# A nanobody against a Streptomyces carrier domain

A glutamate projects from a helix of the target, a carrier domain-containing protein from Streptomyces, and sets a negative charge beside a nonpolar patch. All structures and changes in binding described here were computed, not measured.

Target sequence: MSVTQQSVFGFMRDQLKKTFQIPDDQIEPTTTFGELELDSLALAELAVLLGEELGVTVTEDGITAETTLAEFAGEVEALVAPARAAQ

Starting nanobody: QLQLVETGGGLVKPGGSLRLSCVVSGFTDSSYVDAWVRQAPGKELEWVSSISEEFNLTYYEDSVKGRFTISTDNAKNTLYLQMSSLKPEDTAVYYCARILGGLGGEIYWGQGTQVTVSS

This is the structural model for those sequences.
Amino acid sequence: MSVTQQSVFGFMRDQLKKTFQIPDDQIEPTTTFGELELDSLALAELAVLLGEELGVTVTEDGITAETTLAEFAGEVEALVAPARAAQ
Amino acid sequence: QLQLVETGGGLVKPGGSLRLSCVVSGFTDSSYVDAWVRQAPGKELEWVSSISEEFNLTYYEDSVKGRFTISTDNAKNTLYLQMSSLKPEDTAVYYCARILGGLGGEIYWGQGTQVTVSS
């Protein structure tokens, strides 16, 4: 079971572009989830993708419309980065 | 400032269970991640599990998945690690930590609690 070496923000950016077809110029660290207009099903799908890629349990109900991509990605990084660095 | 105090360690037979507690005192005005880290005799620190309650995120290192459960009780400002199906290789000093958000986030550590799994 591998843990990706790609940054969490980078992975999210790729999924938002590829799977959710969000224009790349709308995907900035300061972009909020509210600005992306993702419904609850789309957020649940993103949470599944993150969980499978990073080996974490991610639920969409912790995300608010005011949450920025950088805030969320940063906490996911804090959650996994010490373990990944220690390997 | 922040103080973290672990309790609940002890001697247990293989296959047994323990629950570690970490009481956090002091004020935290930023986002944070709480974690359990362990150090076995003669070994380096090993990151065991992490939790972000704000975003409902959890992480477990592979060797403890399905056996350990991290949780929090916000009302008591307490972090828990429920350990079950314990193995001799889980023998270690277990530390709790709070990692504050932002670039270069500061880590506050407890003093550790000993867990010994032996026949």

At the start, the nanobody's Ser31, Ser52 and Tyr32 backbone hydrogen-bonded to that glutamate, target Glu75. Phe55, Leu57 and Tyr59 of its CDR2 loop covered the patch around target Phe72, Val76 and Leu79. Every mutation below was in the nanobody.

## Trial 1

Leucine 57 to isoleucine with threonine 58 to isoleucine seemed to leave predicted affinity about where it was. Ile57 traded target Val76 for Val56, staying on the same nonpolar patch. Residue 58 held target Thr57 backbone to backbone, a bond either side chain allowed. Neither mutation was kept.

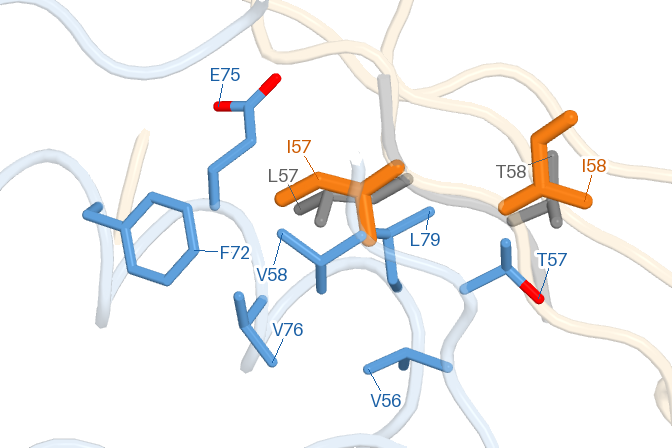
Leucine 57 and threonine 58 to isoleucine, with old side chains gray, new ones orange, and target residues including Thr57 and Leu79 blue. These views use one predicted model apiece and draw its polar contacts as dashes; some don't hold up in repeat predictions, and the text doesn't count them.

## Trial 2

After serine 52 to aspartate and tyrosine 59 to leucine, predicted affinity was lower. No reliable pose emerged. Aspartate may have repelled target Glu75, the serine's partner, while leucine may have covered less of target Leu79, Val80 and Ala83 than the ring had.

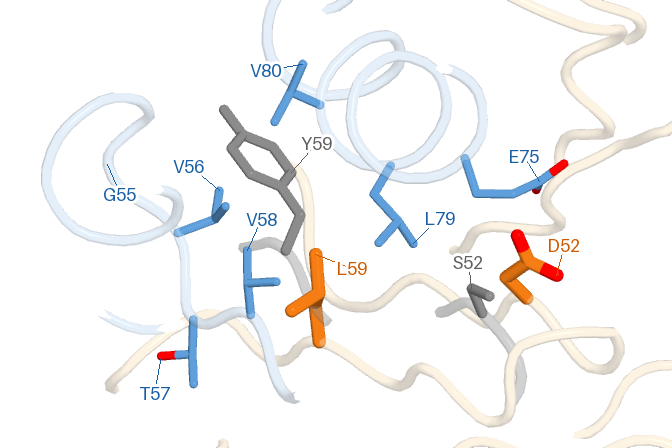
Serine 52 to aspartate and tyrosine 59 to leucine, with target Glu75, Leu79 and Val80.

## Trial 3

For the variant with serine 52 to threonine and asparagine 56 to serine, the modelled interface bound worse. Asn56 had only grazed the target loop around Asp61. Threonine's extra methyl might have disturbed the bond to target Glu75, but the pose was too uncertain to tell.

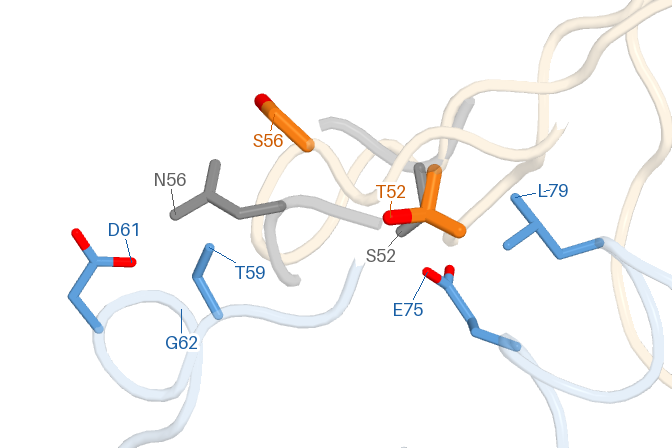
Serine 52 to threonine and asparagine 56 to serine, laid onto the earlier pose by target Asp61 and Glu75.

## Trial 4

Versus the running best, asparagine 56 to glutamine, threonine 58 to isoleucine and glycine 101 to proline together were predicted to bind better. The longer Gln56 hydrogen-bonded to target Thr59 and lay against Asp61 and Gly62, while Ile58 kept its backbone bond. In CDR3, Pro101 settled on target Glu75 and Ala78, where glycine had made no lasting contact, and may have stiffened the loop. Their contributions could not be separated, and all three were carried forward.

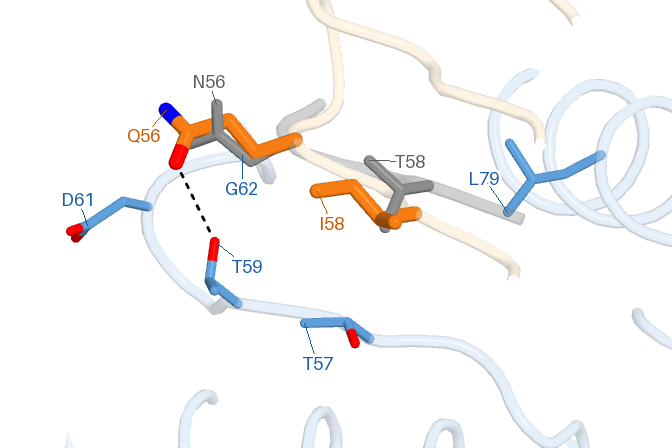
Asparagine 56 to glutamine and threonine 58 to isoleucine, with target Thr57, Thr59 and Asp61.

## Trial 5

Under phenylalanine 55 to glutamine and glycine 105 to lysine, computed binding was far worse. The ring had rested on target Thr67, Phe72 and Glu75, whereas Gly105 had no regular partner. Lost aromatic packing seemed the likelier cause, although the variant could not be placed reliably.

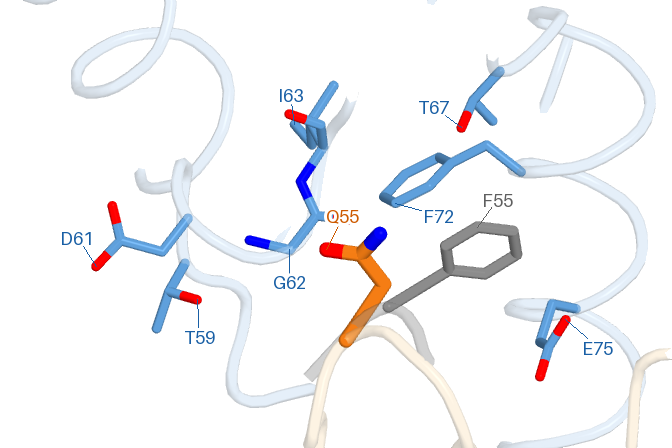
Phenylalanine 55 to glutamine, laid onto the earlier pose by target Thr67, Phe72 and Glu75.

## Trial 6

The interaction made by the glycine 105 to alanine variant kept roughly the predicted strength of the running best. Neither residue engaged the target consistently, and Gly105 stayed.

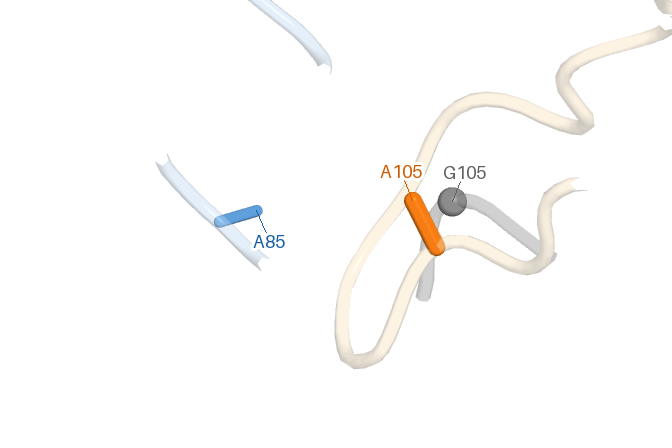
Glycine 105 to alanine, with target Ala85.

## Trial 7

Phenylalanine 55 to isoleucine with glycine 104 to proline appeared to leave predicted affinity far lower. The pose was again unresolved. A branched aliphatic chain may have been a poor substitute for the flat ring against target Phe72, or proline may have distorted CDR3 at a position that had no steady contact.

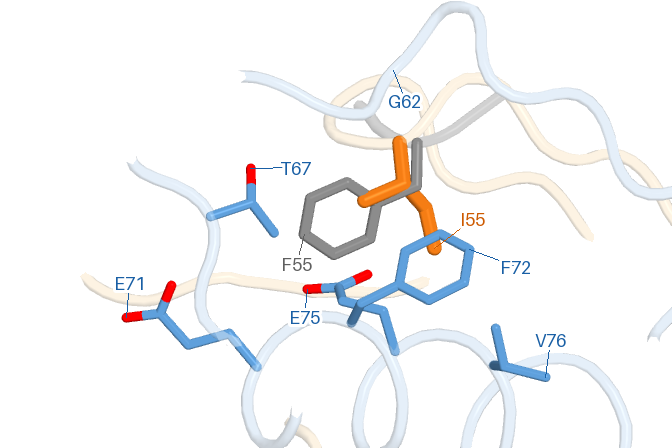
Phenylalanine 55 to isoleucine, with target Thr67, Phe72 and Glu75.

## Trial 8

After glutamate 54 to lysine, computed affinity was higher. Glu54 had sat near the like charge of target Glu75, whereas Lys54 formed salt bridges with target Glu71 and Glu75. Nearby, Phe55 picked up target Gly62 and Ile63, while Gln56 lost its packing on that loop. Turning repulsion into attraction probably explained the gain, and the lysine was carried forward.

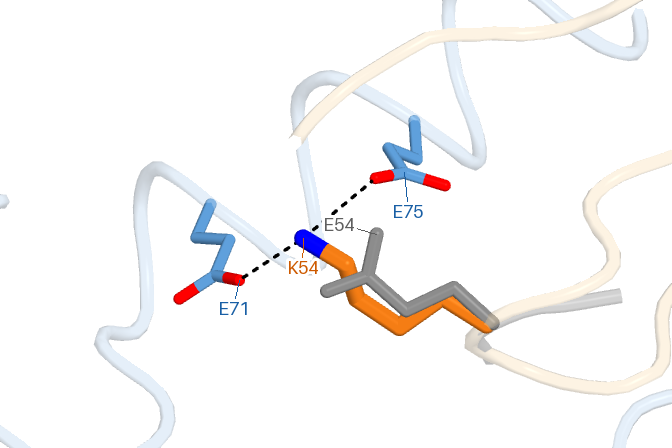
Glutamate 54 to lysine, with target Glu71 and Glu75.

## Trial 9

With glycine 104 to leucine and isoleucine 107 to leucine, the modelled interface bound much as before. Ile107 had merely brushed target Pro82 and Ala86, and neither leucine found a stable partner. Both were dropped.

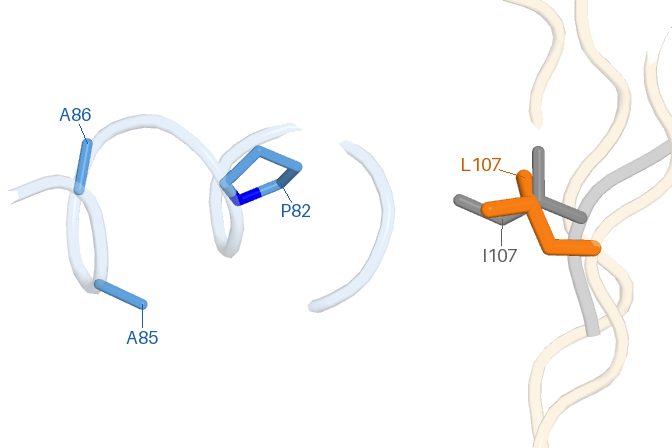
Isoleucine 107 to leucine, with target Pro82, Ala85 and Ala86.

## Trial 10

Against the running best, serine 30 to threonine with serine 52 to glycine was predicted to bind worse. Ser30 had been marginal, but glycine removed a hydroxyl that bonded to target Glu75. That glutamate also lost its hydrogen bond from nanobody Ser31 and its salt bridge with Lys54, and new bonds from the CDR2 backbone apparently did not compensate.

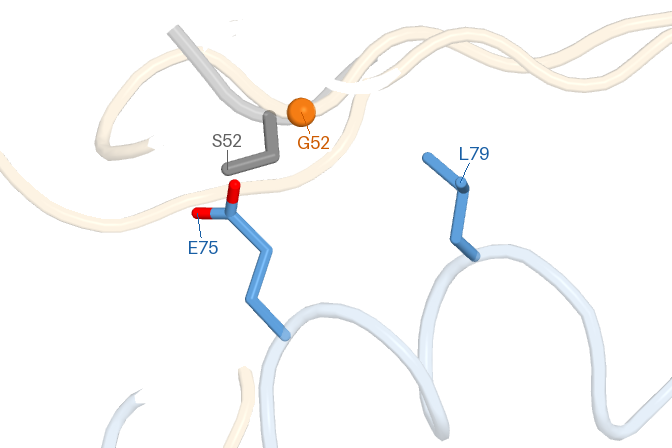
Serine 52 to glycine, with target Glu75 and Leu79.

## Trial 11

Under lysine 54 to histidine and leucine 57 to isoleucine, predicted binding was better. His54 replaced the salt bridges with a hydrogen bond to target Glu75, and Ile57 again shifted from target Val76 to Val56. These contacts did not obviously explain the gain, but they suggested that position 54 could do without a salt bridge. Both mutations joined the running best.

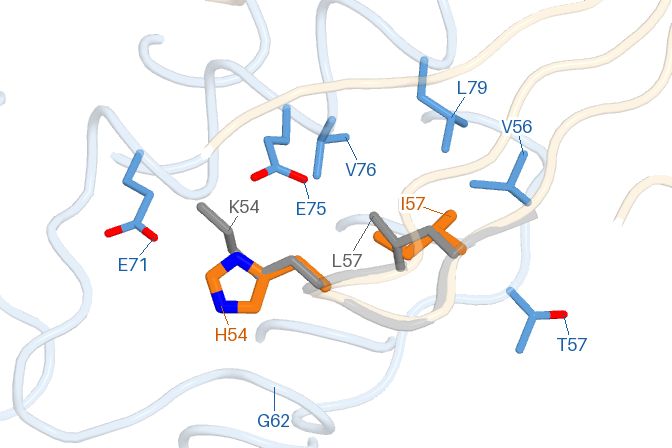
Lysine 54 to histidine and leucine 57 to isoleucine, with target Val56, Glu75 and Leu79.

## Trial 12

The interaction made by the valine 33 to isoleucine variant lost predicted strength against the running best. Both side chains reached from CDR1 to target Glu75, Ala78 and Leu79, so the contacts gave no reason. Perhaps the extra carbon crowded a snug fit.

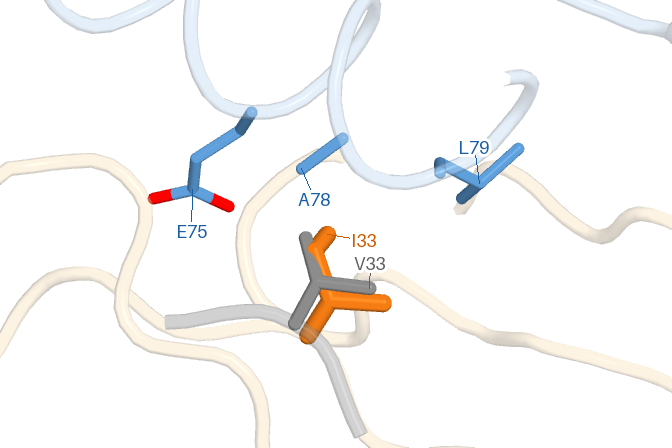
Valine 33 to isoleucine, with target Glu75, Ala78 and Leu79.

## Trial 13

Tyrosine 59 to isoleucine with proline 101 to phenylalanine seemed to leave computed affinity much lower. Tyr59 had covered target Val56 and Leu79, and Pro101 had sat against target Gly74 and Glu75. With no dependable pose, either lost coverage or added bulk against the helix could have been responsible.

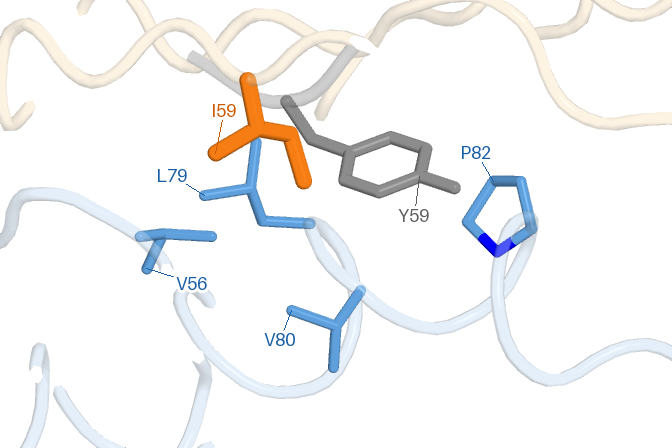
Tyrosine 59 to isoleucine, with target Val56 and Leu79.

## Trial 14

After serine 30 to lysine, serine 50 to alanine and serine 52 to alanine, predicted affinity was far lower. Lys30 found no partner. The alanines gave up hydrogen bonds to the target's Leu79 backbone and Glu75, respectively, and His54 lost its bond too. Extra packing by Phe55 and Ile57 apparently could not pay for leaving those polar groups unpaired.

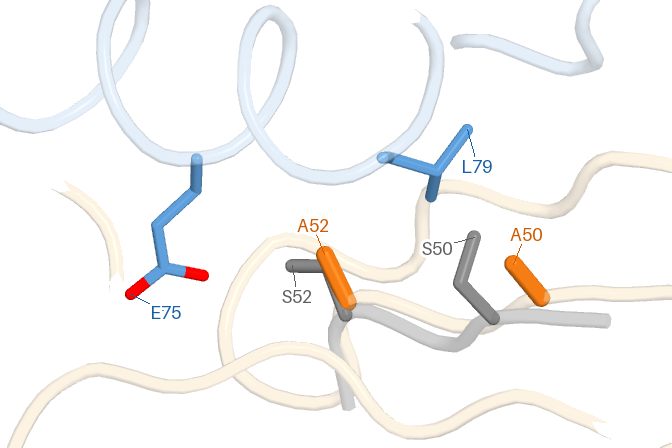
Serines 50 and 52 to alanine, with target Glu75 and Leu79.

## Trial 15

For the proline 101 to tyrosine variant, the modelled interface bound far worse. Tyrosine lay on the same helix and even hydrogen-bonded to target Glu75, but Ser31 lost its own bond there, Phe55 left target Ile63, and Tyr59 left target Leu79. The large ring may have nudged the nanobody aside, or the loop may have needed proline's rigidity.

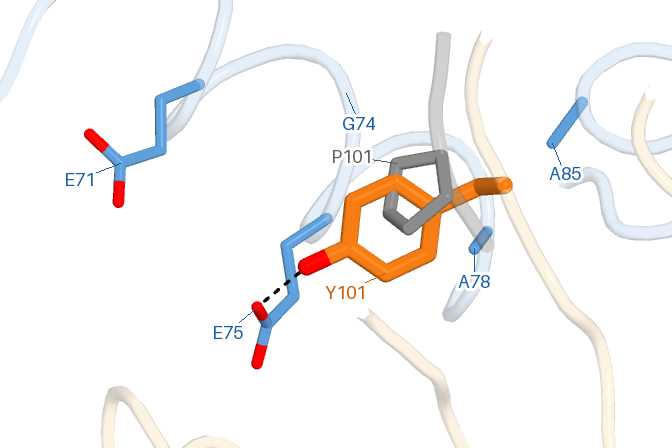
Proline 101 to tyrosine, with target Gly74, Glu75 and Ala78.

## Trial 16

Versus the running best, glutamine 56 to asparagine with glutamate 106 to arginine was predicted to bind better. The restored Asn56 hydrogen-bonded to target Asp61, which glutamine had only leaned on. Arg106 just reached target Ala86, and neighbouring Ile107 now packed there. The charge reversal may also have suited this acidic target. Both were carried forward, their shares unresolved.

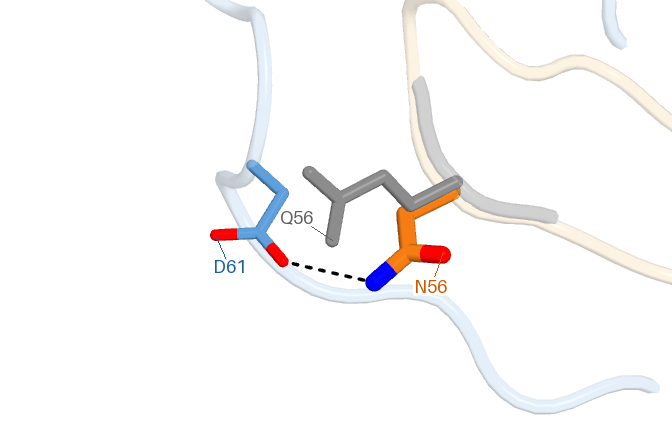
Glutamine 56 to asparagine, with target Asp61.

## Trial 17

Under isoleucine 57 to tryptophan, computed binding was far worse. The indole left target Val56, reached Phe72, Glu75 and Val76, and bonded to the target's Thr59 backbone. Meanwhile Asn56 lost its hydrogen bond, and Pro101 and Ile107 lost target Ala78 and Ala86. A site that accepted leucine or isoleucine probably could not take tryptophan without displacing other contacts.

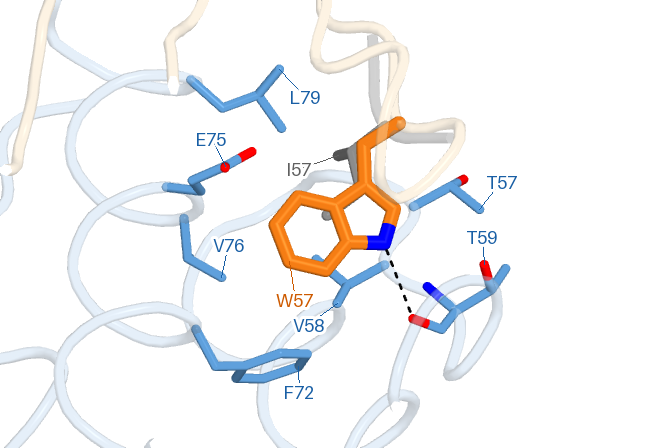
Isoleucine 57 to tryptophan, with target Thr59, Phe72 and Leu79.

## What this target wants

The best design came from trial 16 and was predicted to bind far better than the start, differing from it at His54, Ile57, Ile58, Pro101 and Arg106.

Final nanobody: QLQLVETGGGLVKPGGSLRLSCVVSGFTDSSYVDAWVRQAPGKELEWVSSISEHFNIIYYEDSVKGRFTISTDNAKNTLYLQMSSLKPEDTAVYYCARILPGLGGRIYWGQGTQVTVSS

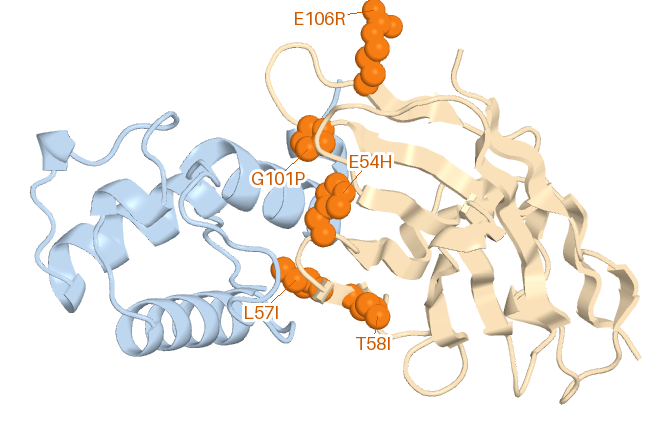
The final complex, with the target pale blue, the nanobody pale orange, and side chains that differ from the start as orange spheres.

The predictions favored small hydrogen-bond donors along the target helix: Ser31 and Ser52 for target Glu75, and Ser50 for the target's Leu79 backbone. Every replacement of Ser52 lost ground, although none was tried alone. Position 54 did better with lysine than with glutamate, and the best design used histidine there, with Asn56 bonding to target Asp61.

For packing, they favored aromatic Phe55 on target Phe72, and a medium aliphatic chain at 57 with Tyr59 over target Val56 and Leu79, though both aromatics were only tested alongside other mutations. Compact Val33 and Pro101 suited the helix face. The predictions argued against acidic side chains near target Glu75 and extra bulk at nanobody positions 33, 57 and 101, even where the larger residue made new contacts of its own.